# Side-chain swaps in a minibinder against a Pseudomonas TetR-like domain

A phenylalanine lay at the heart of the site, between a helical stretch bearing arginine, histidine and leucine and a glycine-rich loop leading into another helix. This surface belonged to the target, a TetR-like C-terminal domain-containing protein from Pseudomonas, and a minibinder of 90 residues was set against it.

Target sequence: MPSTKVTEVGGDRRVLLDVSAWLFSATERHAALTTSFFSGPGQSVILAHLENILIIQVREHYRKQGLYQVEHKRGEAAVRCFVGALIGLWLWWVRHDYPNSAQEMTETFDSLMNNGTWPPANNARQ

Starting binder sequence: HKKLTKKERAERMLTILKALMKQYKKSSKKLEKMEEKAEESGSEAAAEDAEEYREFIEAIRKFLAKRLKKYLKKNPDDKAAKEMLEELEN

Co-folded model of the target and the binder:
């Protein structure tokens, strides 16, 4: 598992964005390797492993933010929804042979997490 | 029948692990070539790419070894699984 320094500039939202940005960027740099493990036989086992890694990292972030102090189950639900959304978007991108840049994917994910996923969620028109 | 027997679950898991092992070996050979090219070129960018790739391969190796150990606790006489684990740890 790669060691990644998290750059903090006064905001914990940056930590979560750094995780997603790292995932898309690292995947783009090693696209063939990623495709070989996440589009072939045994992909479900590797995907579950990736999901677990991401859950651990995001859970620790949420714990540091106090999301678990009031209601442990709600904090866990939030972590699982964030990671589920990330993996869902990421896996689509990998399986469709990377139709967008890693930067575009990071920006798309950030927008969806901040603005919601239900159409029409285009805040420029509302 | 919707429910798998213990034997059927083990067989499916071993098939998955064999497929992952095959891909791991293929990717490890590519890593060796990437490391050779980085050394020959002296390129810092190539060395960084190879190091990142090596970290990914090492994570896969550790994961596969862990899953094989878990499999072998339930299937201690499986020779194929033993051979794969030995290969990962040697």
């Amino acid at each position: 598992m790669p060691s990644t320094k998290v750059t903090e500039v006064g905001g914990d939202r940056r930590v979560l964005l750094d995780v997603s940005a790292w995932l898309f960027s690292a995947t783009e740099r090693h696209a063939a390797l990623t495709t070989s493990f996440f589009s072939g036989p045994g992909q479900s086992v590797i995907l579950a492993h990736l999901e677990n890694i991401l859950i651990i990292q995001v859970r620790e972030h949420y714990r540091k933010q106090g999301l678990y102090q009031v209601e442990h189950k709600r904090g866990e639900a939030a972590v699982r929804c964030f990671v589920g959304a990330l993996i869902g978007l990421w896996l689509w991108w990998v399986r469709h042979d990377y139709p967008n840049s890693a930067q575009e994917m990071t920006e798309t994910f950030d927008s969806l997490m901040n603005n919601g996923t239900w159409p029409p969620a285009n805040n420029a028109r509302q | 029948h919707k429910k798998l027997t213990k034997k059927e679950r083990a067989e499916r898991m071993l098939t998955i692990l064999k497929a992952l092992m095959k891909q791991y070996k293929k990717s490890s050979k590519k890593l060796e070539k990437m490391e050779e090219k980085a050394e020959e070129s002296g390129s810092e960018a190539a060395a960084e790419d190879a190091e990142e790739y090596r970290e990914f391969i090492e994570a896969i190796r550790k994961f596969l070894a862990k899953r094989l150990k878990k499999y072998l606790k339930k299937n201690p006489d499986d020779k194929a699984a033993k051979e794969m684990l030995e290969e990962l740890e040697n």

All structures were predictions, and every effect came from comparing the scores of modelled interfaces, not from measurement.

The binder's first helix faced the target from S36 to I46, while its second ran from the target's R29 to H49. Each variant carried one swap in the binder and was compared with the reference, the best design up to that point.

## F56Y

The binder's F56, on the second helix, rested against the target's L33. Swapping it for tyrosine was predicted to leave binding essentially unchanged. Y56 kept that contact, reached the target's H30 and T34, and hydrogen-bonded to T34, while the binder's I57 met L33. The new bond may only have repaid the cost of taking a hydroxyl out of water. F56 was retained.

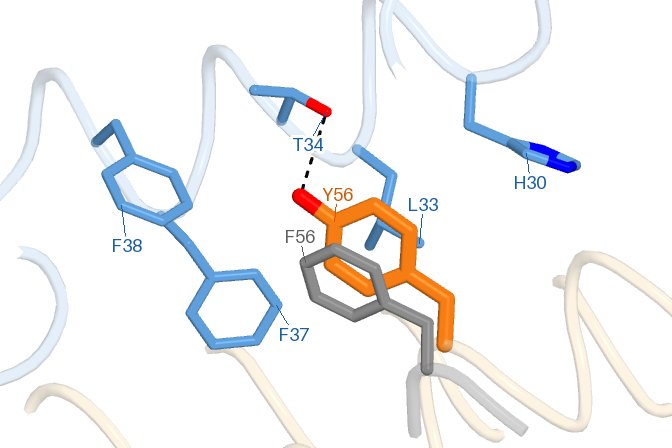
F56Y beside the target's H30, L33, T34 and F37, with the old side chain gray, the new one orange and target residues blue. Here and below, any dashes link polar atoms that lie close in one sampled model; the text goes by what most predictions agree on, which may be fewer bonds.

## S27E

S27, on the binder's first helix, only grazed the target's L33, S36 and F37. With glutamate there, the variant was level with the reference by the score. E27 lay against L33 and F37 and hydrogen-bonded to S36, but the binder's Q23 and E52 lost their packing on the target's S36 and H30, respectively. Gains and losses perhaps cancelled, and serine stayed.

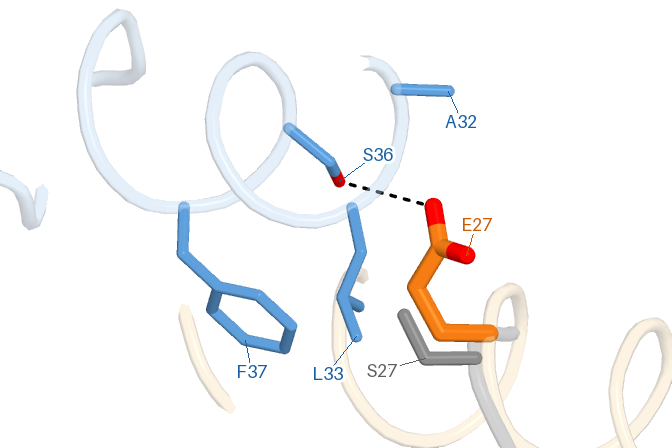
S27E with the target's L33, S36 and F37.

## E52K

The binder's E52 formed a salt bridge with the target's R29 and both touched and hydrogen-bonded to H30. Reversing its charge with lysine was expected to reduce affinity sharply. No reliable binding arrangement emerged, probably because an attraction to the arginine had become a repulsion. The swap was dropped.

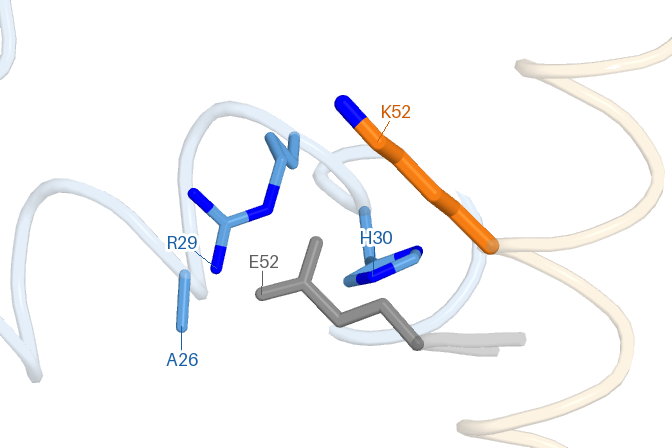
E52K near the target's A26, R29 and H30.

## Y53W

Next along the binder, Y53 lay against the target's H30 and L33. Tryptophan in its place was predicted to impair binding severely, and the model could not place the variant with confidence. The larger double ring may not have fitted the space that tyrosine occupied, so Y53 remained.

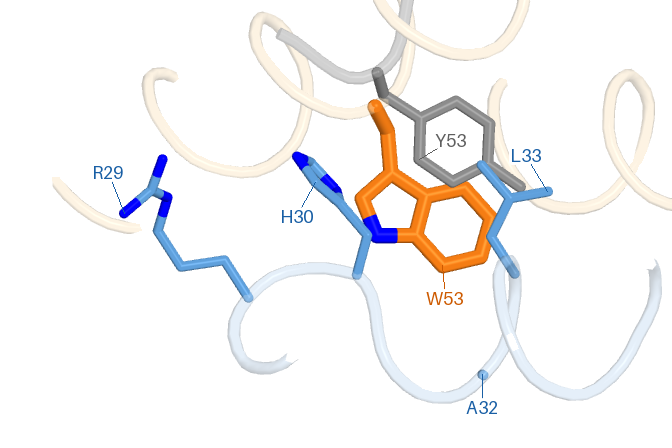
Y53W among the target's R29, H30, A32 and L33.

## A59K

A59, on the binder's second helix, had no consistent contact with the target. The lysine variant was inferior by the score and was set aside. Its position on the target was uncertain, and with no direct interaction to lose, the contacts offered no explanation.

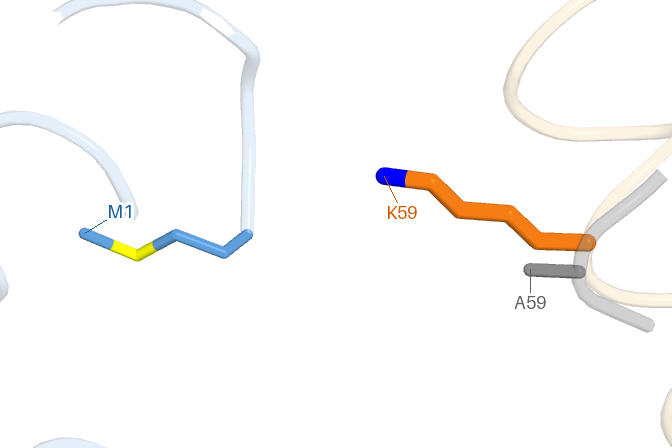
A59K and the target's M1.

## E52D

Aspartate shortened the binder's E52, partner of the target's R29 and H30, by one carbon. No appreciable change in affinity was expected. D52 kept the salt bridge and the packing on H30 but lost the hydrogen bond, while the binder's F56 and I57 gained contacts with the target's F37 and L33, respectively. Together with E52K, this suggested that negative charge mattered more than reach. The reference kept glutamate.

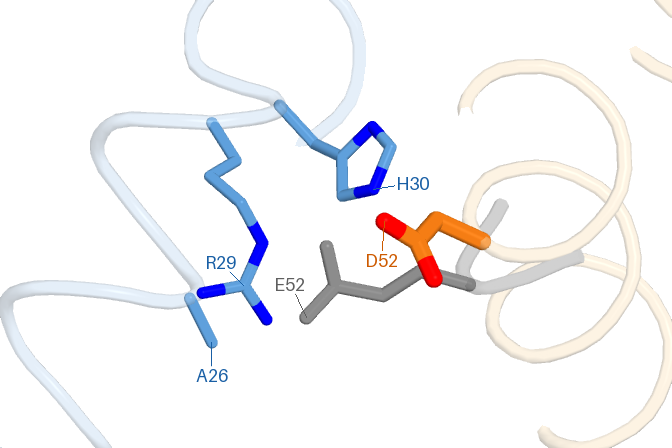
E52D alongside the target's A26, R29 and H30.

## F63H

The binder's F63 covered the target's V45, I46 and H49. A swap to histidine was predicted to impair binding and was not kept. The model gave no dependable complex; a smaller, more polar ring was presumably a poorer partner for valine and isoleucine.

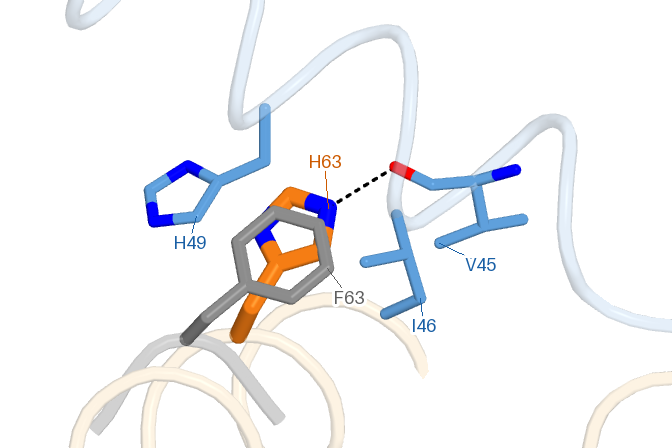
F63H facing the target's V45, I46 and H49.

## I16F

On the first helix, the binder's I16 leaned on the target's V45. Phenylalanine here proved far inferior by the score. The variant found no convincing placement, possibly because the rigid ring needed more room than the start of that target helix allowed. The reference stood.

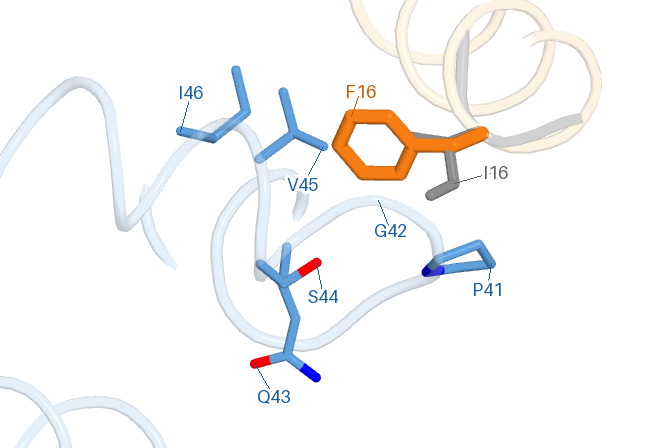
I16F laid onto the earlier design's pose, with the target's residues P41 to I46.

## I16A

The same isoleucine, in contact with the target's V45, was next cut back to alanine. This swap was expected to enhance affinity, and the variant became the reference. A16 only brushed the target's G42 and V45, but the binder's M13 now met V45, F56 met F37 and I57 met L33, although Q23 lost its hydrogen bond to S36. Removing bulk may have let both helices settle more comfortably, in keeping with the phenylalanine result.

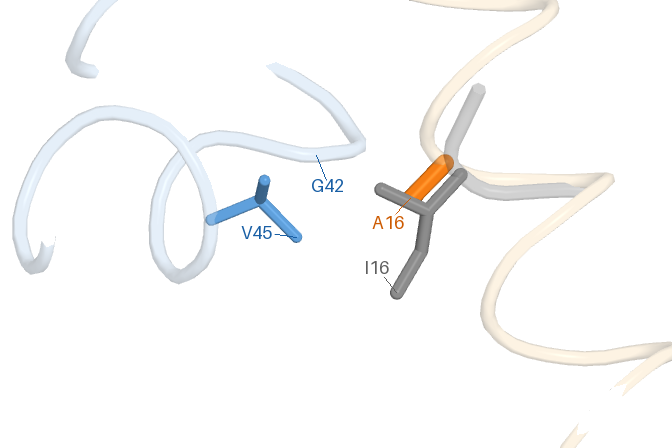
I16A beside the target's G42 and V45.

## I57V

In the new reference, the binder's I57 touched the target's L33. Valine, just one carbon smaller, was predicted to impair binding greatly, and the complex could no longer be modelled confidently. That carbon may have been needed to reach the leucine or to brace the binder's own helices, though a single contact hardly explained so large an effect. Isoleucine was kept.

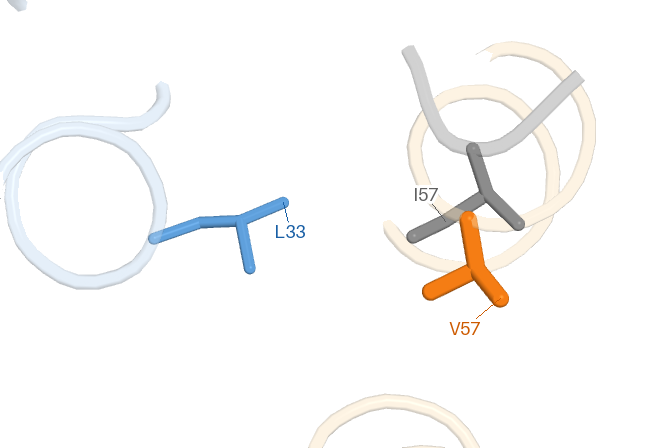
I57V and the target's L33.

## L20F

The binder's L20 sat against the target's G42 and V45. A large reduction in affinity was expected when phenylalanine replaced it. No trustworthy arrangement was found. Because glycine lets a partner come close to the backbone, the fit was probably too snug for an aromatic ring, and leucine stayed.

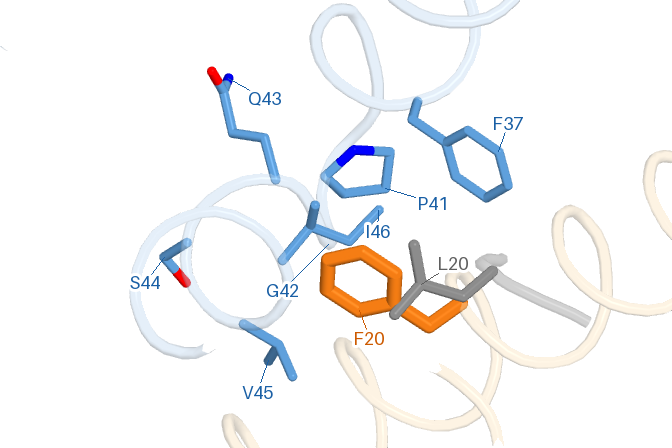
L20F with the target's F37 and residues P41 to I46.

## A16L

Leucine replaced the binder's A16, which had lightly touched the target's G42 and V45. By the score, the variant was much inferior, and it was discarded. It had no well-defined place on the target. Crowding was again the likely cause, although shape evidently counted too, since the equally large isoleucine had been accommodated in the starting design.

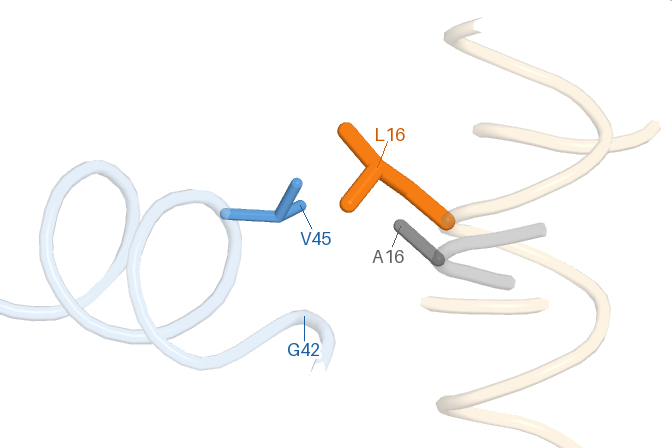
A16L near the target's G42 and V45.

## F63E

Glutamate was placed at the binder's F63, whose ring spanned the target's V45, I46 and H49. Binding was predicted to be strongly impaired. E63 touched and hydrogen-bonded to H49 but gave up V45 and I46. The binder's L20, S27 and I57 gained contact with the target's F37, while M13 left V45 and L20 left G42. As with histidine, a polar group seemed unable to replace hydrophobic cover, and F63 was retained.

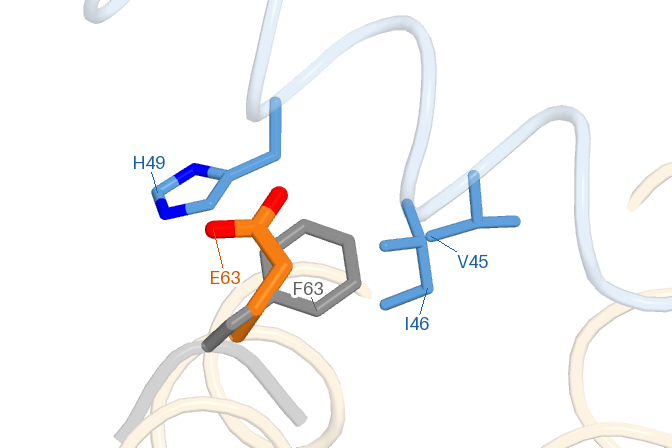
F63E opposite the target's V45, I46 and H49.

## Y24T

The binder's Y24 made only glancing contact with the target's F37. Threonine there was expected to reduce affinity substantially and was not adopted. T24 still skimmed F37, but the surrounding contacts shifted: the binder's L20, S27 and I57 met F37, while M13, L20 and Q23 lost the target's V45, G42 and S36, respectively. The tyrosine may therefore have acted indirectly, by holding its neighbours in position.

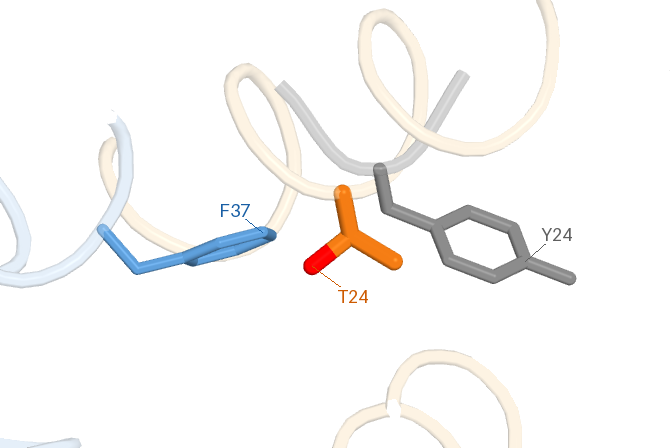
Y24T beside the target's F37.

## Q23K

In the reference, the binder's Q23 lay on the target's S36 and F37 without a hydrogen bond. Lysine was predicted to improve binding greatly, and this variant became the reference. K23 preserved the packing and hydrogen-bonded to the backbone of the target's S36, S39 and P41. The binder's L20 also gained contact with F37, which F56 lost. Where a helix gives way to a loop, carbonyl oxygens often lack partners, and lysine's positively charged tip probably satisfied several at once.

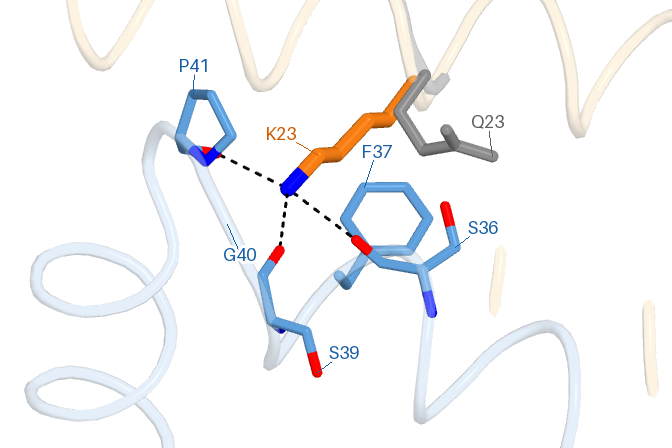
Q23K with the target's S36, F37, S39, G40 and P41.

## R67E

R67, on the binder's second helix, made no lasting contact with the target. The glutamate variant was neither superior nor inferior by the score. E67 likewise stayed clear of the target, which probably explained why reversing this charge mattered so little. Arginine was left in place.

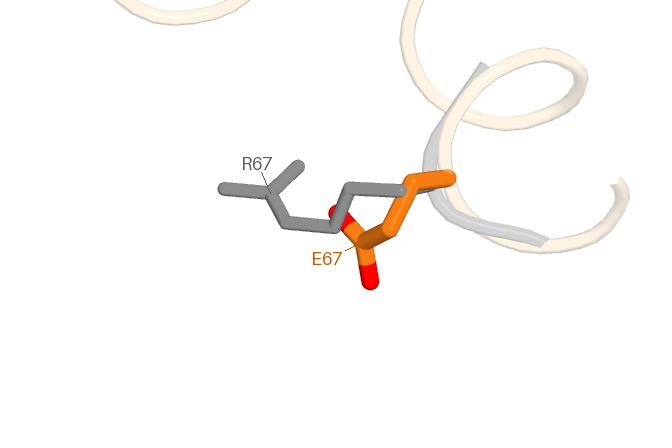
R67E, with no target residue close enough to be drawn.

## The final design and the preferences of the site

The best design was I16A+Q23K. It was far superior to the start by the score, and its interface was predicted with confidence.

Final binder sequence: HKKLTKKERAERMLTALKALMKKYKKSSKKLEKMEEKAEESGSEAAAEDAEEYREFIEAIRKFLAKRLKKYLKKNPDDKAAKEMLEELEN

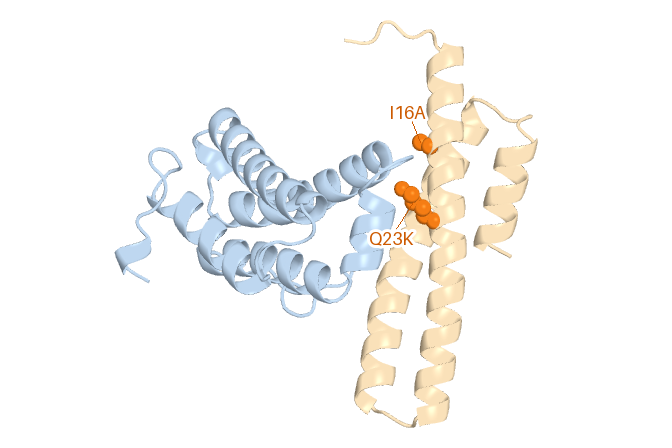
The whole final complex, with the target pale blue, the binder pale orange and the side chains at I16A+Q23K as orange spheres.

The predictions favored a hydrophobic centre with two charged anchors. One was lysine at binder position 23, directed at the target's backbone from S36 to P41. The other was an acid at position 52, either glutamate or aspartate, paired with the target's R29.

Around the target's L33, the preferred binder residues were Y53, I57 and either phenylalanine or tyrosine at position 56. The target's F37 and I46 were covered by the binder's L20 and I60, and the V45, I46 and H49 patch by the nonpolar ring of F63. Near the target's P41 to V45, the binder's M13, A16, A19 and L20 completed the interface, with alanine the best residue tried at position 16. M13, A19 and I60 were never varied, so their roles rested on contacts alone.

The predictions disfavored aromatic bulk at binder positions 16 and 20, leucine at 16, tryptophan at 53, lysine at 52 or 59, polar residues at 63, and the trimming of Y24 or I57. Extra hydrogen bonds from positions 27 and 56 brought no predicted benefit. Overall, the models favored nonpolar side chains sized to the available space, with charges placed where the target offered a complementary partner.